# Side-chain swaps in a minibinder for S-adenosylmethionine decarboxylase proenzyme

The target was S-adenosylmethionine decarboxylase proenzyme from Salibacterium.

Target sequence: MEYTTEGTHDIADFWGCSFSLLNDEHQLTTYIKEAAAKAGADVLSVQSHHFDPQGVTVLAMLSESHMSIHTYPEKGFCGIDCYTCGASIDSGAAVAHLKACLAPSGIQRRLLNRGTGDIVESEGVS

Starting binder: GRPLSPEEQKRELERRLREETPEDLRFAAKFDPDVDVNDLDSLLRVLQVLIGSEDPEARQVAARLYDARNAFEREARAAANQ

Modelled complex:
Amino acid sequence: MEYTTEGTHDIADFWGCSFSLLNDEHQLTTYIKEAAAKAGADVLSVQSHHFDPQGVTVLAMLSESHMSIHTYPEKGFCGIDCYTCGASIDSGAAVAHLKACLAPSGIQRRLLNRGTGDIVESEGVS
Amino acid sequence: GRPLSPEEQKRELERRLREETPEDLRFAAKFDPDVDVNDLDSLLRVLQVLIGSEDPEARQVAARLYDARNAFEREARAAANQ
Repeated sequence: MEYTTEGTHDIADFWGCSFSLLNDEHQLTTYIKEAAAKAGADVLSVQSHHFDPQGVTVLAMLSESHMSIHTYPEKGFCGIDCYTCGASIDSGAAVAHLKACLAPSGIQRRLLNRGTGDIVESEGVS
Repeated sequence: GRPLSPEEQKRELERRLREETPEDLRFAAKFDPDVDVNDLDSLLRVLQVLIGSEDPEARQVAARLYDARNAFEREARAAANQ
């Protein structure tokens, strides 16, 4: 079996999330584990931190790379990134799960393909 | 819709908060009697203290007022793009 250097970097900005959801470290950790499962990813470990007076970072190490969320509750904003290697991982399912959990009113999303000699943005993301 | 100037946005948000969240503004006023809850800059200073409070009601008041400001800013941005 031969592995490639190809990977997909799915980045999403969520706007209009509620302060309370974005400031809840335990709930966000649960959401990111669920999102990883929806993507078909195997979670190896999770780290999280709640900043004073608000804001959360969650980092999930996956067998296939990583997933993270960084929140700014005072702005109703969070940044999500999911780097996956391998065709069996569906990062779109992870982003969709986080969208359902966090109920943003606006999303900007870019999907980048990398490891092929150039970094290329994919078409057709919502 | 034409975009509101920064001063118009401030006044409109202040009006919106008085109309939609009067109880939360009264809570903030009790917290610091020197704060003018009808002035957005003064209110935002108090919200930073409320969000760090041990009192869950204070934290919820701050969260709701931040949510209202953030919703207004998104509404204003959307209007500017039309």

All structures and binding outcomes here are predictions, with no experimental measurements behind them.

## D67F

The first mutant, D67F, made the modelled interaction much weaker than the starting design's. On binder helix 4, D67 had rested against target S18 and hydrogen-bonded to the backbone of target F19. Phenylalanine's ring cannot make that bond, which may explain why the mutant could not be placed reliably.

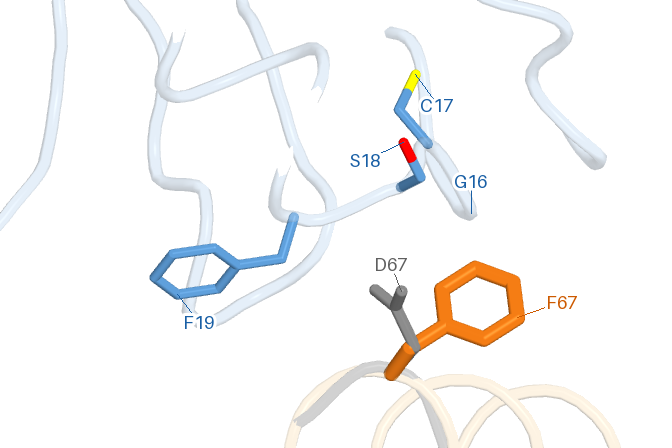
D67F overlaid on the earlier pose, with the old side chain gray, the new one orange and target G16, C17, S18 and F19 blue. In every panel, a dashed line is a polar contact in that particular model; a bond that most other predictions lack is treated as absent in the text.

## N70P

Swapping N70 for proline weakened the modelled interaction sharply. This helix 4 asparagine had bonded to the backbone of target E74 and lain against target K75. Proline lacks the side-chain amide and tends to distort helices, and either could account for the uncertain docking.

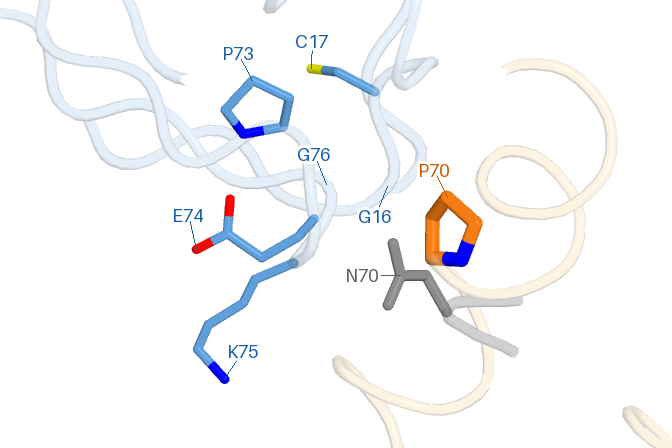
N70P near target G16, C17 and P73 to G76.

## Y66T

With Y66T, the modelled interaction was far weaker. The tyrosine on helix 4 had covered target F19 and E74. Threonine is probably too short to span them, and no dependable binding mode emerged.

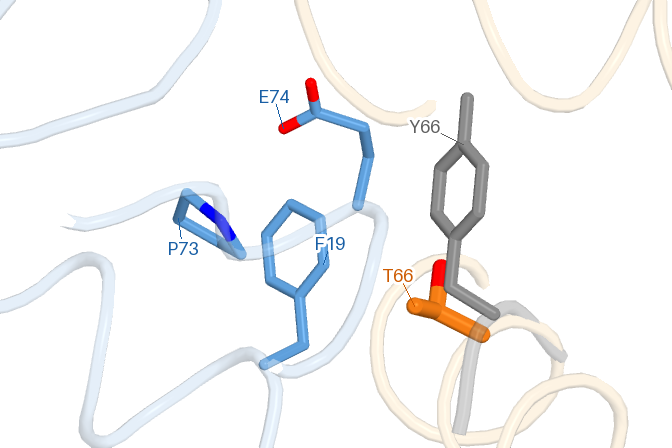
Y66T on the earlier pose, with target F19, P73 and E74.

## A63R, Y66F and R74D

Together, A63R, Y66F and R74D greatly weakened the modelled interaction, leaving the binder's position unresolved. Binder A63 had touched target F19, while binder R74 had leaned on target W15 and bonded to S105. The swaps put a long, charged side chain beside F19, removed the tyrosine hydroxyl and reversed a charge, so none could be blamed alone.

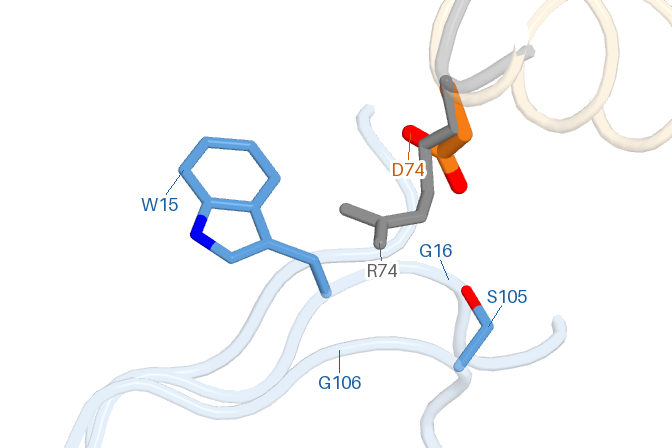
R74D on the earlier pose, with target W15, G16, S105 and G106.

## R69F, N70Y and R74A

The modelled interaction became much weaker with R69F, N70Y and R74A. Binder R69 and N70, neighbours on helix 4, had both bonded to the backbone of target E74. Aromatic rings would struggle to reproduce those bonds, a plausible reason why no clear complex formed, though the arginine at binder position 74 was gone too.

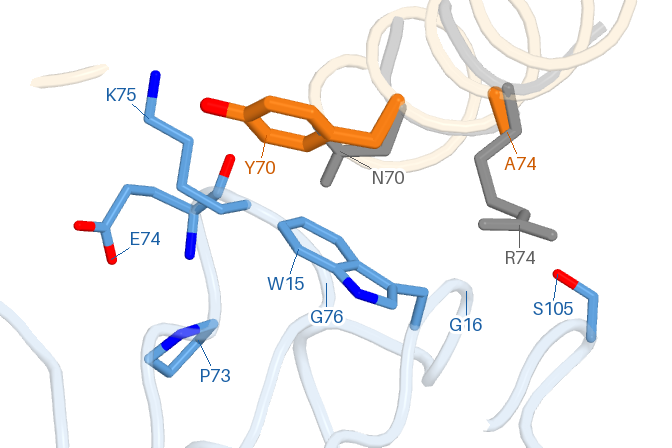
N70Y and R74A on the earlier pose, with target W15, G16, P73 to G76 and S105.

## I51V

The swap I51V made the modelled interaction stronger and was carried forward. On binder helix 3, valine met target F19 and P53, just as isoleucine had. A shorter branched side chain may fit those nonpolar rings more comfortably, but the unchanged contacts did not explain the gain.

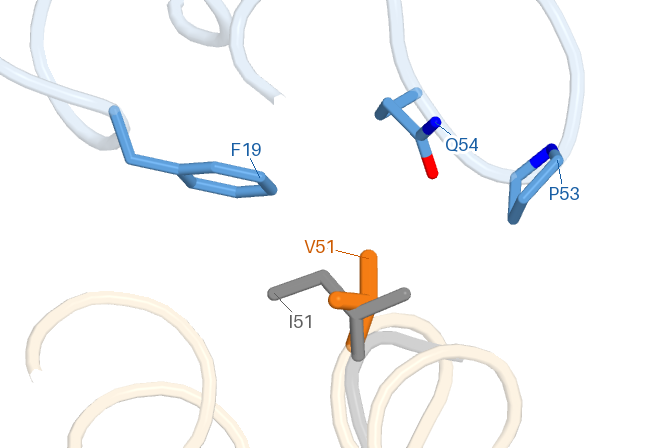
I51V beside target F19, P53 and Q54.

## A63L

Against the best design so far, now carrying V51, A63L gave a far weaker modelled interaction. Alanine's methyl on helix 4 had sat against target F19. Leucine is also hydrophobic, but its branched shape may have fitted poorly there, and the docking became unreliable.

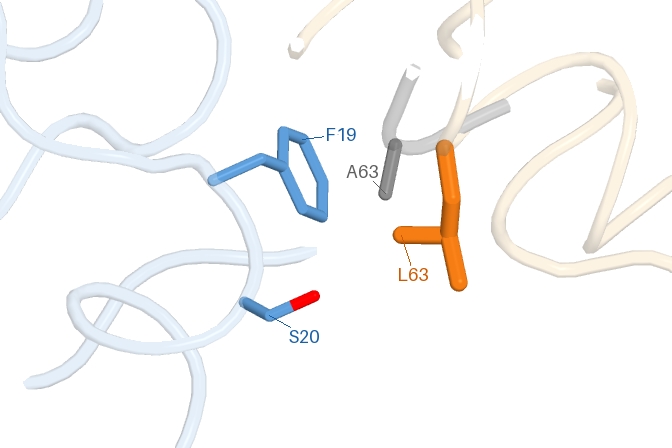
A63L beside target F19 and S20.

## D39N, V61T and N70Q

Combining D39N, V61T and N70Q left the modelled interaction much weaker, with no trustworthy orientation. Neither binder D39, in a loop, nor V61, on helix 4, had touched the target consistently. Glutamine's extra carbon may have moved the amide out of register with the target E74 backbone, although the other swaps could have disturbed the binder's fold.

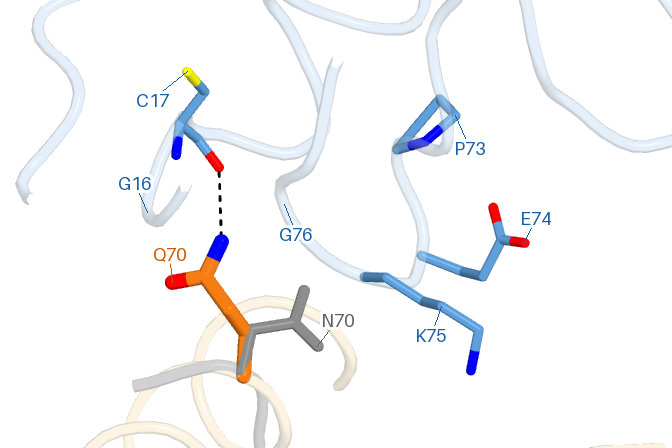
N70Q near target G16, C17 and P73 to G76.

## V51L, R69W and N70Y

A large weakening of the modelled interaction followed V51L, R69W and N70Y. Leucine changed the shape offered to target F19 and P53, while bulky rings replaced the side chains bonded to the target E74 backbone. The complex was too poorly defined to show which mattered.

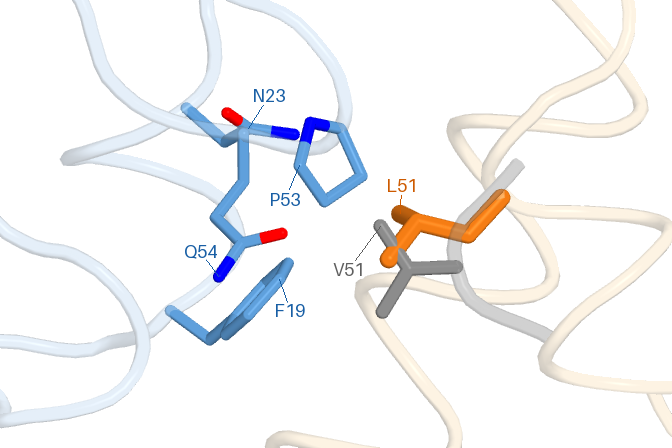
V51L beside target F19, N23, P53 and Q54.

## A63I, D67G and N70A

The mutant with A63I, D67G and N70A had a far weaker modelled interaction and no settled placement. It lost the side chains that bonded to the backbones of target F19 and E74, and added bulk beside F19. Glycine may also have loosened helix 4.

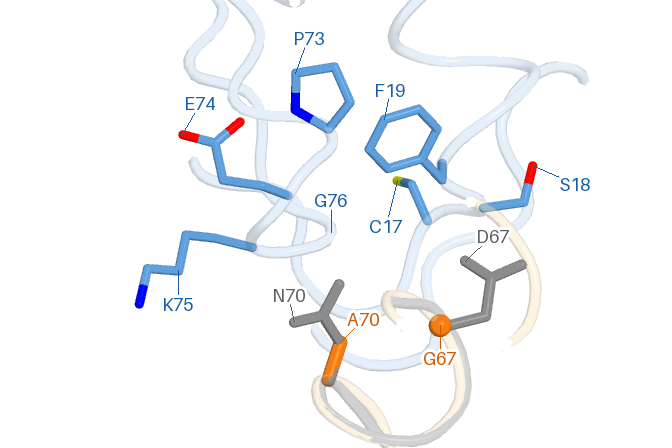
N70A and D67G on the earlier pose, with target C17 to F19 and P73 to G76.

## A63Y

Under A63Y, the modelled interaction got weaker. The tyrosine kept alanine's contact with target F19 and also reached S20, so touching more of the target did not help. Since leucine had fared worse still, size alone was not the explanation. Perhaps a flat ring was easier to accommodate than a branched chain.

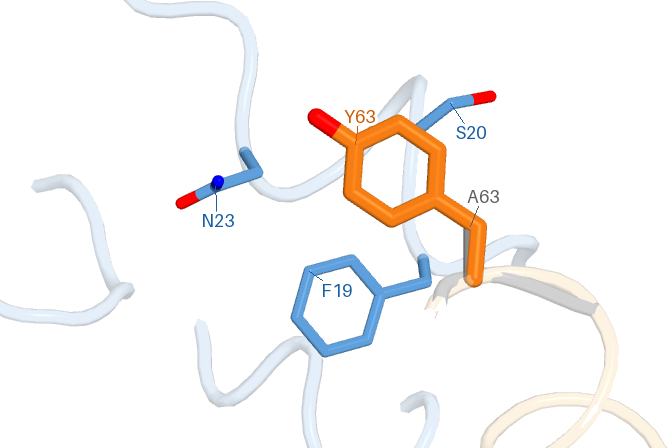
A63Y beside target F19, S20 and N23.

## R69K

Replacing R69 with lysine strengthened the modelled interaction, and this mutant became the best design so far. Lysine kept the bond to the target E74 backbone and still held a positive charge near target K75, so charge relief was an unlikely cause. Meanwhile, binder N70 switched its backbone bond from target E74 to P73, and binder Q48 came against target P53. The slimmer lysine may have let the binder settle differently.

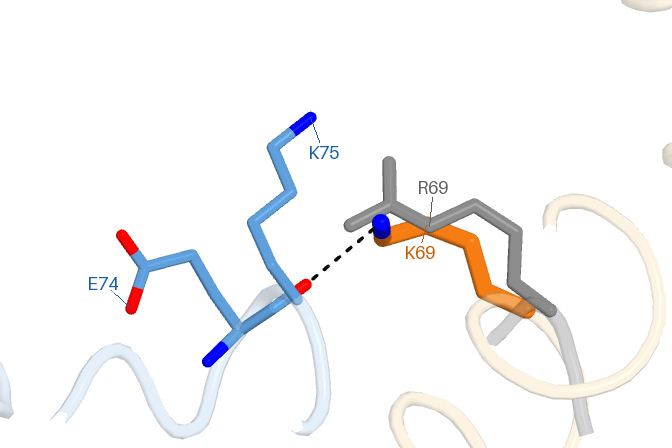
R69K beside target E74 and K75.

## V51K, A63Y and Y66G

With V51K, A63Y and Y66G, the modelled interaction was much weaker and the docking ambiguous. All the replaced residues had touched target F19. Adding a charge, enlarging the alanine and deleting the ring at position 66 probably dismantled the nonpolar surface around it.

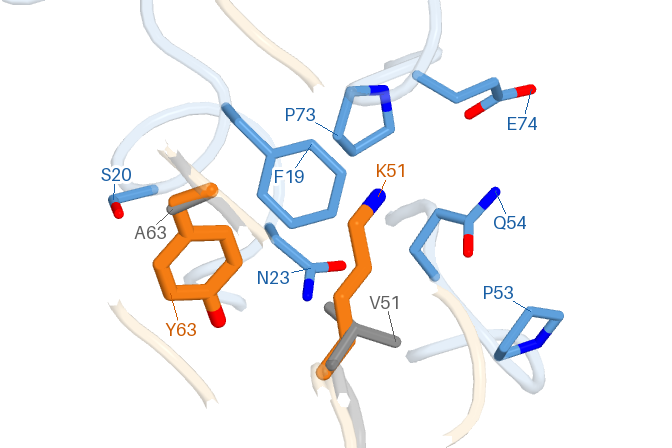
A63Y and V51K on the earlier pose, with target F19, S20, N23, P53, Q54, P73 and E74.

## R26A, L50M and R74A

The modelled interaction grew stronger with R26A, L50M and R74A, and all were kept. Binder positions 26 (helix 2) and 50 (helix 3) made no lasting target contact before or after. Binder R74 had bonded to target S105, which alanine only grazed, while binder Q48 traded its contact with target P53 for a hydrogen bond to Q54. No single swap could be credited, but the S105 bond was evidently dispensable here.

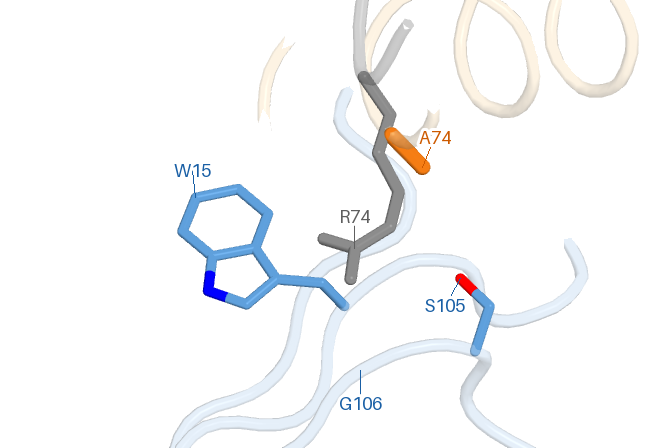
R74A near target W15, S105 and G106.

## Q48W

The next mutant, Q48W, weakened the modelled interaction relative to the new best design so far. On helix 3, tryptophan lay against target P53 but gave up glutamine's hydrogen bond to Q54. The polar pairing was apparently worth more than the added nonpolar contact.

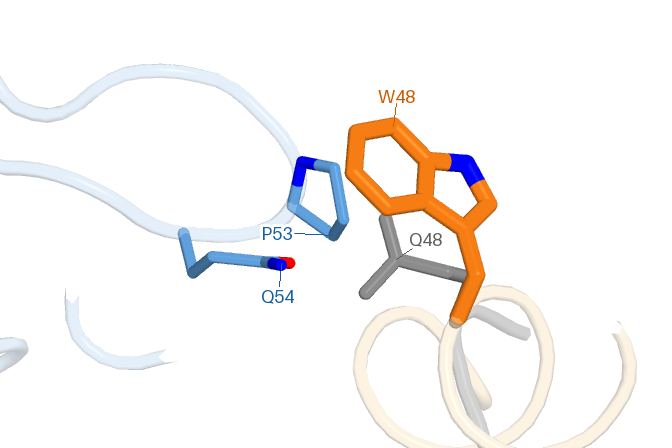
Q48W beside target P53 and Q54.

## Q48N, D67E and R77S

Making Q48N, D67E and R77S together weakened the modelled interaction greatly, and the binder found no convincing position. The first two kept their chemistry but changed their reach, possibly spoiling the bonds to target Q54 and the F19 backbone. Serine also removed the long helix 4 arginine that had been resting on target W15.

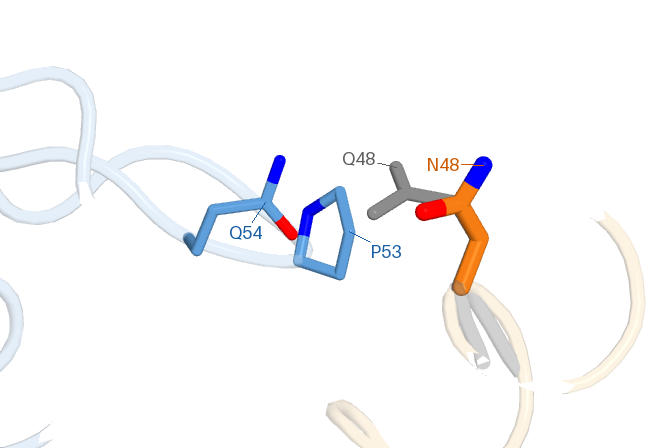
Q48N on the earlier pose, with target P53 and Q54.

## Q48S, V51L and D67Y

For Q48S, V51L and D67Y, the modelled interaction was far weaker, without a well-defined complex. Serine was probably too short to reach target Q54, leucine altered the fit against F19 and P53, and tyrosine replaced the carboxylate bonded to the F19 backbone. Their separate effects remained unknown.

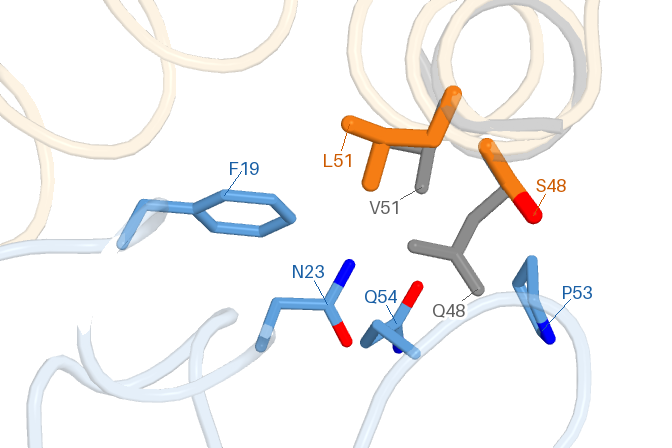
V51L and Q48S on the earlier pose, with target F19, N23, P53 and Q54.

## The final design

The best design overall carried R26A, L50M, I51V, R69K and R74A. Its modelled interaction was much stronger than the starting design's, and its interface was predicted with confidence.

Final sequence: GRPLSPEEQKRELERRLREETPEDLAFAAKFDPDVDVNDLDSLLRVLQVMVGSEDPEARQVAARLYDAKNAFEAEARAAANQ

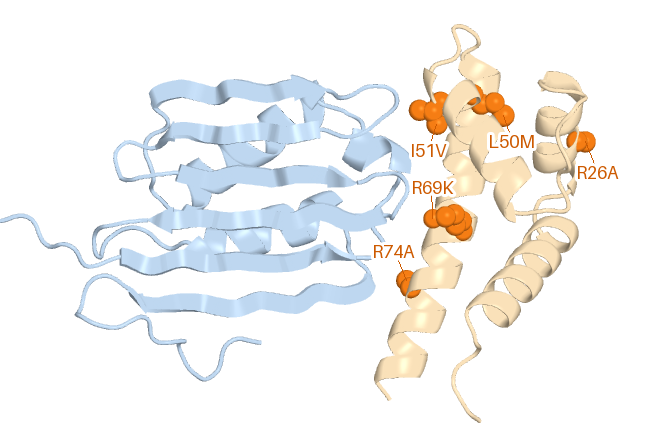
The final complex, with the target pale blue, the binder pale orange and side chains that differ from the start as orange spheres.

## What this target wants from a binder

The predictions favored a close nonpolar fit around target F19: a compact valine at binder position 51, also touching target P53, a small alanine at 63, and a tyrosine at 66 extending to target E74.

Around that core, they favored polar side chains of suitable reach. Binder D67 bonded to the backbone of target F19, K69 to that of E74, and N70 to that of P73 while lying against K75 and G76. Binder Q48 paired with target Q54. Binder R77 covered target W15, although it was never swapped alone, and arginine was not needed at binder position 74.

Single swaps argued against leucine or tyrosine at binder position 63, threonine at 66, phenylalanine at 67, proline at 70 and tryptophan at 48. Every mutant that altered D67 or N70 had a much weaker modelled interaction, usually alongside other swaps, so the predictions favored leaving both in place.